Client: The target is [Ribosomal protein bS18]-alanine N-acetyltransferase from Eubacteriales, possibly one domain of it, with this sequence: MTCPDLVIRAATVQDLDDLVRLEKICFNIPWSRESLANELTANLRARVLVAEQSSGLLVGYLSGWVVLDELQINNIAVDPESRRKGIGRCLLRQMIAMAESENLSSIFLEVRERNRAARSLYASLGFLPVGGRRAYYADTGEDAVILLKKIGDN
The binder is an 83-residue minibinder, and its starting sequence is: RRPYAELRAGGLRLTIYRVGENDFVVKVYDGPDADVAILIYLLQRNPETGIFTALNNHGKRIKVKSFEELAEKAEEFVKEVYQ

This is the structural model for those sequences.
């Protein structure tokens, strides 16, 4: 797993079209263009990272919110044609590093119960289950699992 | 950090934090004893009208006139989307 031709960087408003595209191809209920634009221009709590190939093509992104001293990851999107190249891991590692540099205490995310590949990835990065909600995902009826990574030395 | 307010709506508990002059974070919990939020809203109050723009962590944006209205909308969101 490596990303030799990949730059992980903060998103700018110039990335909006690509974020809209990635949302539509990755999610059943994508964030609207207006909401994504707000995340890039006005929401001071938003943290949005993009994965950019040397060609300038965006192949993934990760978005979350700094809420008090916690990071809530909202979306991780990887272009389906670029999967299994470690892009999600690279985005997560950079977001974890950012959370550490901002002295945040923890990172939260939620994942479908049956998404074993994603759960394995998150476990390898130190995320542990701490909760969930029965039948949380309305489209499939499957449970949500809430994962927590603690940050720092204690 | 100490909450600015706390509300209940059905089985949900909402804990409201003031994080700026017109900015609030609302954590929504599934029950009085839950310690992990199931939904988060970012609220921005328009100081001229008092109307909040609320965005949740699933991308839903609404306008509400009060924290009480937000609690009702959060209950509706949870019932329609997550049940």
């Amino acid at each position: 797993m490596t990303c030799p031709d990949l730059v992980i960087r903060a998103a700018t408003v110039q990335d909006l079209d690509d974020l809209v595209r990635l949302e539509k191809i990755c999610f059943n209920i994508p964030w609207s263009r207006e909401s994504l634009a707000n995340e890039l221009t006005a929401n001071l709590r938003a943290r949005v990272l993009v994965a950019e190939q040397s060609s300038g093509l965006l192949v993934g992104y990760l978005s979350g919110w700094v809420v008090l001293d916690e990071l809530q990851i909202n979306n991780i999107a990887v272009d389906p044609e670029s999967r299994r190249k470690g892009i999600g891991r690279c985005l997560l590692r950079q977001m974890i590093a950012m959370a550490e540099s901002e002295n945040l205490s923890s990172i939260f995310l939620e994942v479908r119960e049956r998404n074993r590949a994603a759960r394995s990835l998150y476990a390898s990065l130190g995320f542990l289950p701490v909760g969930g909600r029965r039948a949380y995902y309305a489209d499939t009826g499957e449970d949500a699992v809430i994962l927590l990574k603690k940050i720092g030395d204690n | 950090r100490r909450p600015y307010a706390e509300l209940r709506a059905g089985g949900l508990r909402l804990t409201i934090y003031r994080v700026g002059e017109n900015d609030f974070v609302v954590k929504v919990y599934d029950g009085p004893d839950a310690d992990v939020a199931i939904l988060i809203y970012l609220l921005q109050r328009n100081p001229e009208t008092g109307i909040f723009t609320a965005l949740n962590n699933h991308g839903k944006r609404i306008k509400v006139k009060s924290f009480e209205e937000l609690a009702e909308k959060a209950e509706e969101f949870v019932k329609e989307v997550y049940q």
Where on the target does it sit, and what holds it there?

Consultant: On a mixed surface. The target's Trp65, Val67 and Leu68 offer something greasy, Glu70 and Glu110 carry negative charge, and Arg45 and Arg133 carry positive charge. The binder lays several strands and the end of its helix across this. Its Ile40 and Leu42 cover the target's Trp65, its Lys27 pairs with Glu70, and its Asp30 pairs with Arg133. Every structure and every verdict on binding here is a prediction computed from a modelled interface, not a measurement.

Client: The first mutant is L55N/H58K. Leu55, on strand 5, rests against the target's Trp65. His58, in the loop that follows, hydrogen-bonds to Glu110 and Tyr136. How would this pair change the interaction with the target?

Consultant: It is predicted to strengthen it, so this mutant becomes the best design so far. Lys58 now forms a salt bridge with Glu110, while Asn55 only grazes Asn38 and Trp65. A full positive charge facing Glu110 is a plausible reason, but the two replacements came together and their shares can't be separated.

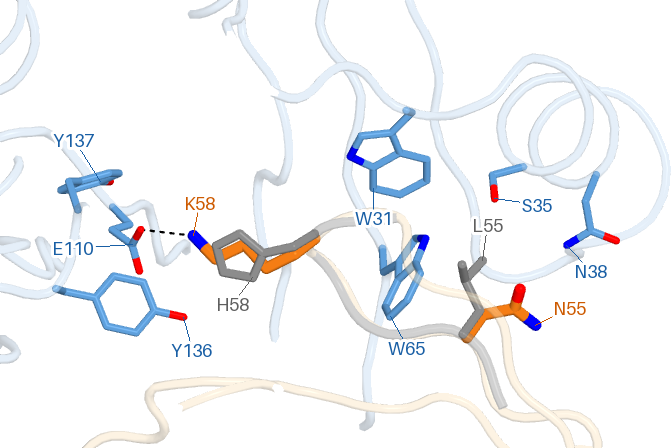
L55N/H58K, with the old side chains in gray, the new ones in orange and target residues such as Trp65, Glu110 and Tyr136 in blue. In every panel, a dashed line is a polar contact in that particular model; the description keeps to bonds found in a majority of the models.

Client: Next, K58L/Q83I. Lys58 holds that salt bridge with Glu110, and Gln83, at the binder's very end, lies against Ala138. How does K58L/Q83I look for binding?

Consultant: Poor; predicted binding deteriorates badly, and the best design so far stays as it was. The model finds no docked arrangement it can trust, so new contacts can't be read. Leucine has no charge to offer Glu110, which probably contributes, though Q83I may matter too.

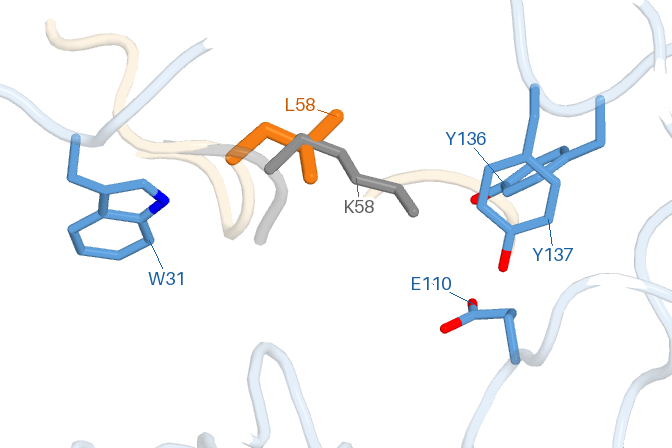
K58L, shown with the target's Trp31, Glu110, Tyr136 and Tyr137.

Client: Then I38Y/Y82L. Ile38, on strand 4, lightly meets Glu110, Arg133 and Ile146. Tyr82, near the end of the helix, sits against Ala135. What does the pair do to affinity for the target?

Consultant: It lowers the predicted affinity, and the mutant is set aside. Tyr38 gains contact with Arg133 and Tyr136, plus a hydrogen bond from its backbone to Tyr136, and Leu82 leans on Tyr136. Nearby, the binder's Val36 loses its contact with Val130. The gains outnumber that loss, so the contacts don't explain the result.

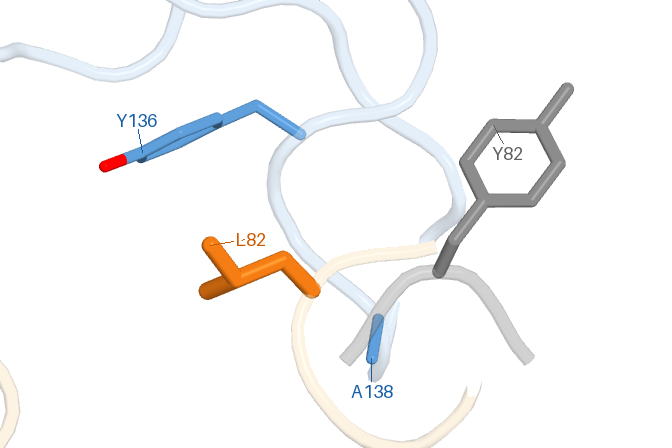
Y82L, with the old binder laid onto the new pose, beside the target's Tyr136 and Ala138.

Client: V19Y/D30E changes two strand residues. Val19, on strand 2, covers part of Arg45, and Asp30, on strand 3, forms a salt bridge with Arg133. Should this pair be avoided?

Consultant: Yes, predicted binding drops, and the best design so far is unchanged. Tyr19 still covers Arg45 and its side chain hydrogen-bonds to the backbone of Leu68; Glu30 keeps the salt bridge with Arg133. Even Asp23 picks up a salt bridge with Arg45. Nothing visible accounts for the drop, a reminder that extra contacts don't guarantee a better prediction.

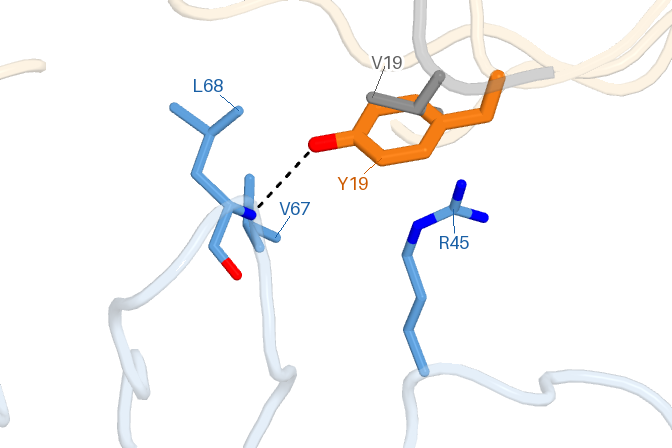
V19Y, shown with the target's Arg45, Val67 and Leu68.

Client: Now L42F/Y82G. Leu42, in the middle of strand 4, lies over Arg45 and Trp65, and Tyr82 rests on Ala135. Does this make the binder–target association less stable?

Consultant: Yes, the association is predicted to become much less stable, so the mutant isn't kept. Phe42 still covers Arg45 and Trp65, but Gly82 merely brushes Tyr136. Glycine has no side chain with which to replace the tyrosine's contact, a likely part of the loss; whether Phe42 adds to it can't be told.

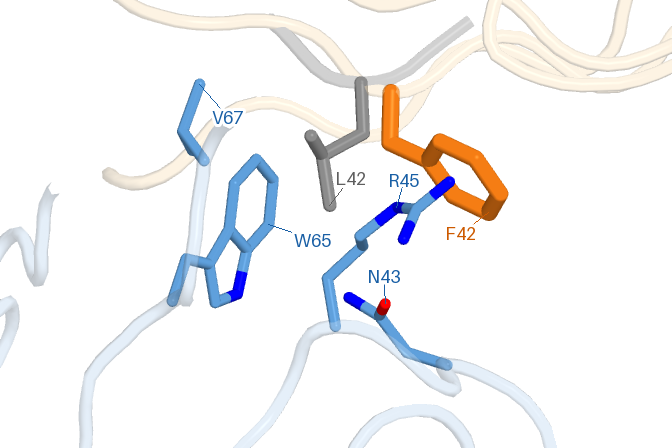
L42F, shown with the target's Asn43, Arg45, Trp65 and Val67.

Client: L12F/L42K touches the same strand. Leu12, on strand 2, is only lightly in contact with Arg133, and Leu42 covers Arg45 and Trp65. Is this mutant a gain, a loss or neutral for binding?

Consultant: A loss, and a large one by prediction; the best design so far stands. The model can't place this mutant with any certainty. Lys42 would put a positive charge where Leu42 met Arg45, and like charges repel, which may be part of the reason. L12F could also contribute.

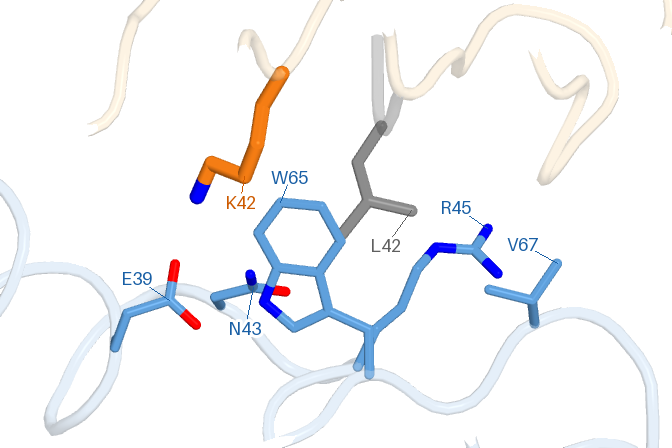
L42K, shown with the target's Glu39, Asn43, Arg45, Trp65 and Val67.

Client: How would I38F/L42V change the interaction? Ile38 has its light contacts with Glu110, Arg133 and Ile146, and Leu42 its cover over Arg45 and Trp65.

Consultant: It is expected to weaken it, so neither replacement is carried forward. Phe38 sits against Arg133, Val42 still reaches both Arg45 and Trp65, and the binder's Asn57 gains contact with Asn74. Valine is smaller than leucine and may fill the space less well, but the contact list doesn't show that directly.

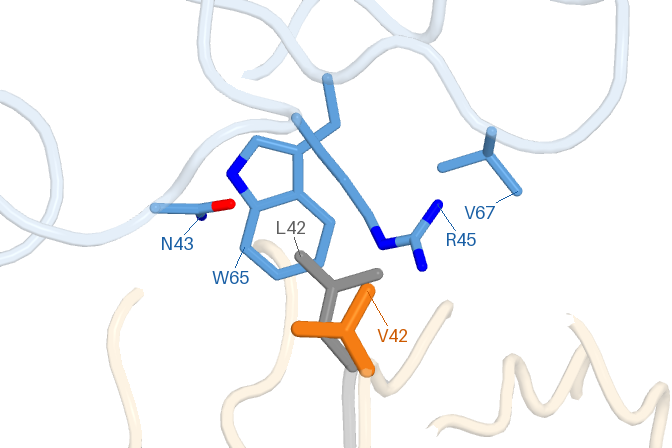
L42V, shown with the target's Asn43, Arg45, Trp65 and Val67.

Client: A37G/I38K comes next. Ala37, in the loop before strand 4, slightly touches Ile146, and Ile38 is its neighbour, with the light contacts already described. How does this look for binding?

Consultant: Poor; binding is predicted to deteriorate sharply, and the best design so far remains. No reliable docked pose emerges. Lys38 would bring positive charge near Arg133, an unfavorable pairing that might contribute, while glycine at 37 could loosen the loop. The two effects can't be told apart.

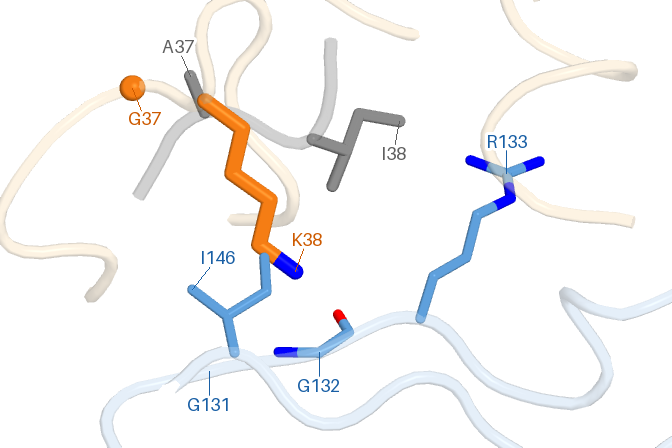
A37G/I38K, laid onto the earlier design's pose, near the target's Gly131, Gly132, Arg133 and Ile146.

Client: Tell me what N56Q/K58G does to affinity. Asn56, at the end of strand 5, has slight contact with Trp31 and Trp65, and Lys58 holds the salt bridge with Glu110.

Consultant: It lowers the predicted affinity by a wide margin, and the mutant is dropped. Gln56 keeps only a slight touch on Trp65. Gly58 hydrogen-bonds to Trp31 through its backbone, but the salt bridge is gone, and so is the contact between the binder's Tyr82 and Ala135. Losing the charge opposite Glu110 is the likeliest reason.

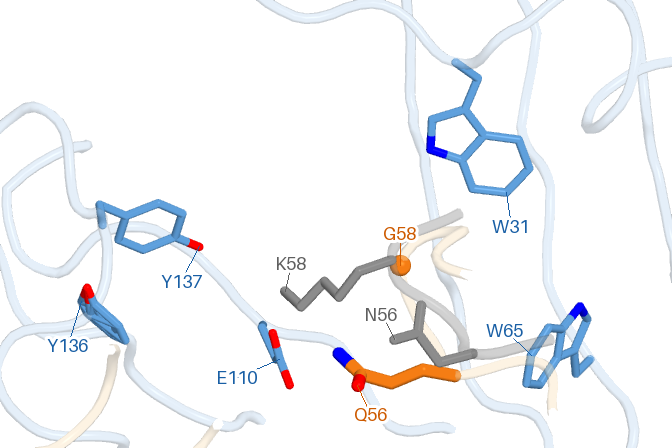
N56Q/K58G, shown with the target's Trp31, Trp65, Glu110, Tyr136 and Tyr137.

Client: Should I40L/K58S be avoided? Ile40, on strand 4, covers Trp65, Val67 and Gln72, and Lys58 pairs with Glu110.

Consultant: Yes, predicted binding drops, and the best design so far keeps its place. Leu40 still meets Trp65 and Gln72 but no longer Val67. Ser58 offers a backbone hydrogen bond to Trp31 in place of the salt bridge. A new hydrogen bond from the binder's Arg61 to Asn38 doesn't make up the difference. The missing charge at 58 probably matters, with I40L a possible second cause.

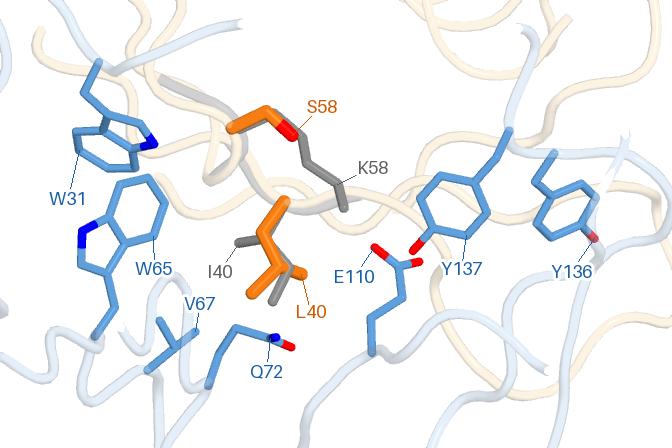
I40L/K58S, shown with target residues including Trp65, Val67, Gln72 and Glu110.

Client: K27N/N57E alters two polar residues. Lys27, on strand 3, forms a salt bridge with Glu70. Asn57, in the loop after strand 5, sits on Trp65 and hydrogen-bonds to Asn74. Does this make the association less stable?

Consultant: Yes, by prediction the association becomes far less stable, and the mutant goes no further. The model gives no dependable pose to examine. Asparagine is neutral, so it can't keep the salt bridge with Glu70, which is a reasonable explanation for part of the loss. The share due to N57E is unknown.

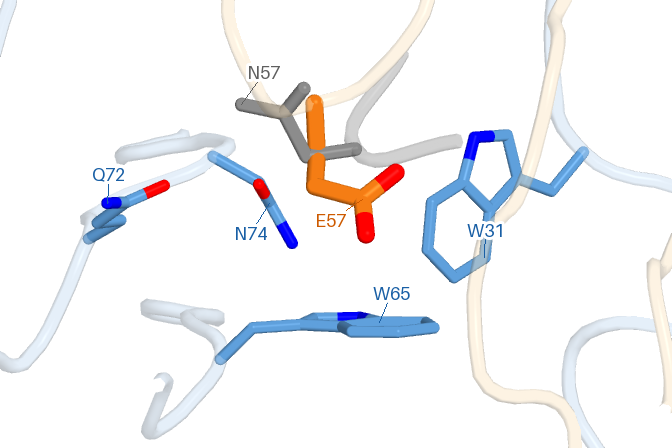
N57E, shown with the target's Trp31, Trp65, Gln72 and Asn74.

Client: And K27E/L42M: gain, loss or neutral? Lys27 faces Glu70 as before, and Leu42 lies over Arg45 and Trp65.

Consultant: A loss, again predicted to be large, so the best design so far is untouched. The docking is too uncertain to list contacts. Glu27 would set one negative charge against another at Glu70, and that repulsion is the likeliest reason, though L42M is not cleared.

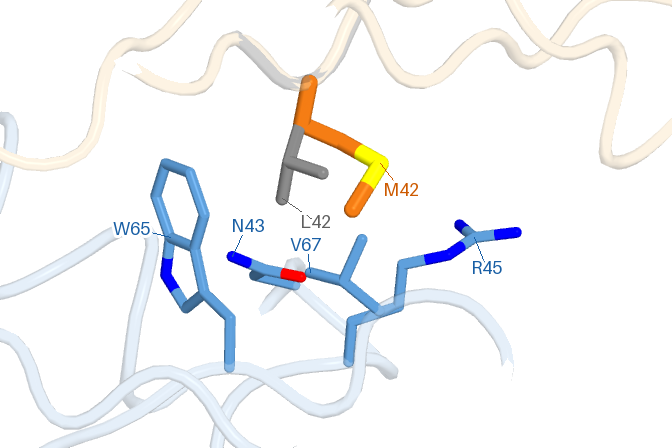
L42M, laid onto the earlier design's pose, near the target's Asn43, Arg45, Trp65 and Val67.

Client: How would D23E/V25I change the interaction? Both residues are on strand 3: Asp23 comes only lightly near Arg45, and Val25 rests on Val67.

Consultant: It is predicted to strengthen it, and this mutant becomes the best design so far. Glu23 forms a salt bridge with Arg45, and Ile25 spreads over Arg45, Val67 and Leu68. The binder's Tyr82 also gains a backbone-to-backbone hydrogen bond with Tyr136. Longer side chains reaching more of the target fit the result, but the replacements aren't tested apart.

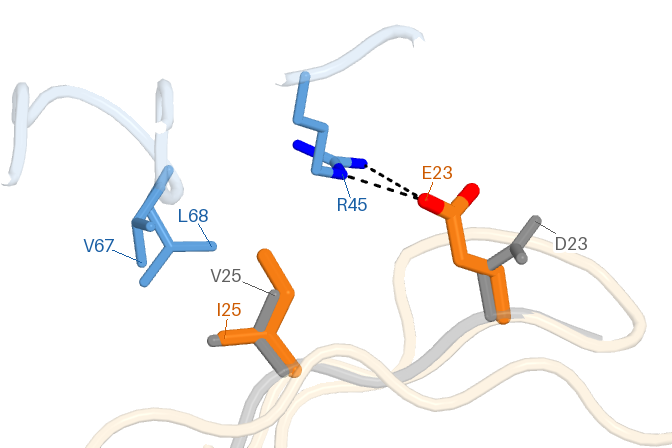
D23E/V25I, shown with the target's Arg45, Val67 and Leu68.

Client: Building on that mutant, I40W/N57V. Ile40 covers Trp65, Val67 and Gln72; Asn57 sits on Trp65 and hydrogen-bonds to Asn74. How does it look for binding?

Consultant: Poor; predicted binding falls steeply, and the best design so far stays. Trp40 keeps the old contacts and adds Glu70, while Val57 touches Trp65 and Asn74 without the hydrogen bond. Elsewhere, Ile25 loses Arg45 and Tyr82 loses a hydrogen bond to Glu110. Tryptophan's bulk may disturb the neighbouring fit, and valine's side chain can't hydrogen-bond.

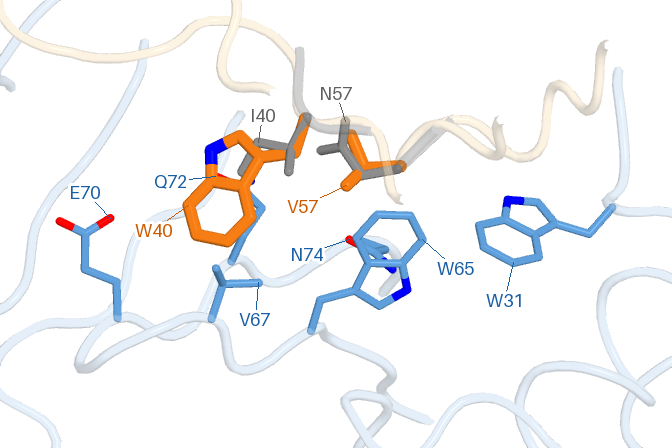
I40W/N57V, shown with target residues including Trp65, Val67, Glu70, Gln72 and Asn74.

Client: What does E75K/V81Y do to affinity? Both residues are on the helix. Glu75 has no lasting contact with the target, and Val81 shares a backbone-to-backbone hydrogen bond with Ala138.

Consultant: It leaves the predicted affinity about unchanged, so the best design so far isn't replaced. Lys75 still meets nothing steadily. Tyr81 only skims Ile29, Tyr136 and Ala138, and the hydrogen bond with Ala138 goes. Tyr82 also loses its hydrogen bonds to Glu110 and Tyr136, while gaining contact with Tyr136's side of the surface. Why these losses cost so little isn't clear.

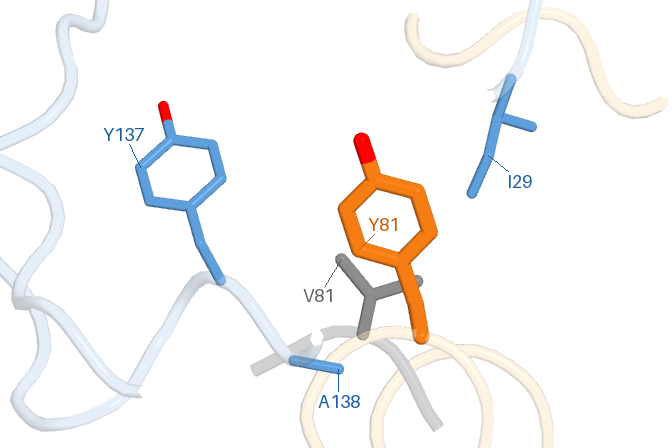
V81Y, from the mutant E75K/V81Y, shown with the target's Ile29, Tyr137 and Ala138.

Client: Should I62V/V81Y be avoided? Ile62, on strand 6, has no steady contact with the target, and Val81 has its backbone bond with Ala138.

Consultant: Not necessarily; it's predicted to be neutral, and the best design so far holds. Val62 remains out of steady contact, and Tyr81 lightly meets Tyr137 without the bond to Ala138. Swapping one greasy residue for another away from the target would be expected to matter little.

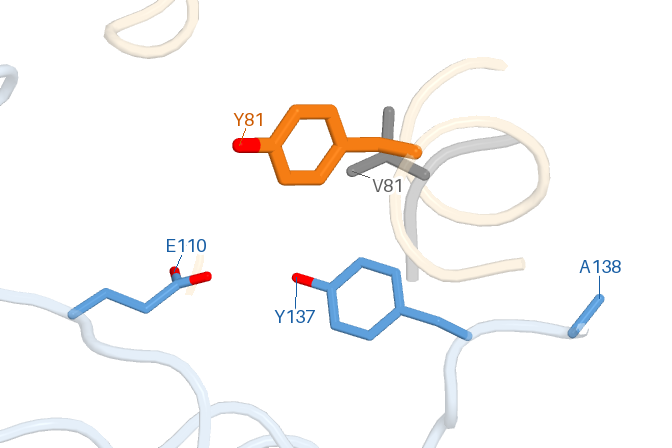
V81Y, from the mutant I62V/V81Y, shown with the target's Glu110, Tyr137 and Ala138.

Client: Which design finishes best overall?

Consultant: The one carrying L55N/H58K and D23E/V25I, predicted to bind far better than the start. Its sequence is: RRPYAELRAGGLRLTIYRVGENEFIVKVYDGPDADVAILIYLLQRNPETGIFTANNNKGKRIKVKSFEELAEKAEEFVKEVYQ

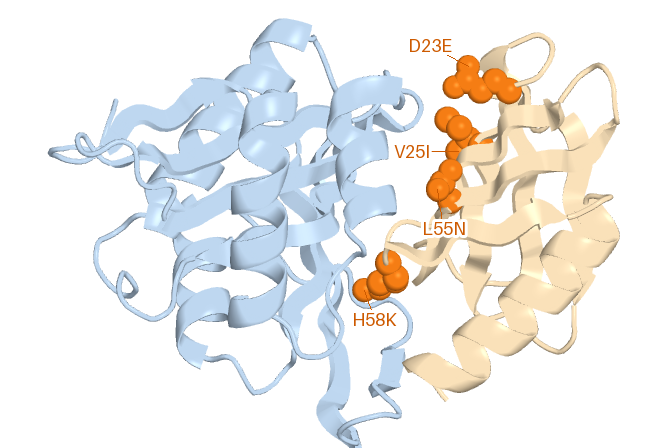
The whole final complex, with the target in pale blue, the binder in pale orange and the side chains that differ from the start as orange spheres.

Client: So what does this target want from a binder?

Consultant: The predictions favor charges matched to the target's own. At 58, lysine opposite Glu110 is the best choice seen: leucine, glycine and serine all came with losses. At 27, lysine suits Glu70, and both a neutral and a negative replacement came with large losses. At 23, glutamate can pair with Arg45, though its gain is shared with isoleucine at 25.

Between those charges, the target's Trp65 and Val67 favor medium-sized greasy side chains. Isoleucine at 40 outdid leucine and tryptophan, and leucine at 42 outdid phenylalanine, lysine, valine and methionine. Isoleucine at 38 also held its place against tyrosine, phenylalanine and lysine, despite its light contacts. Asparagine at 57 and tyrosine at 82 look worth keeping, while 81 seems tolerant. Most of these replacements were tested in pairs, so the evidence for any single position is suggestive.

What to avoid, then, is lost or reversed charge facing Glu70 or Glu110, and added bulk or charge along strand 4. Counting contacts is also a poor guide, since several mutants gained some and were still predicted to bind less well.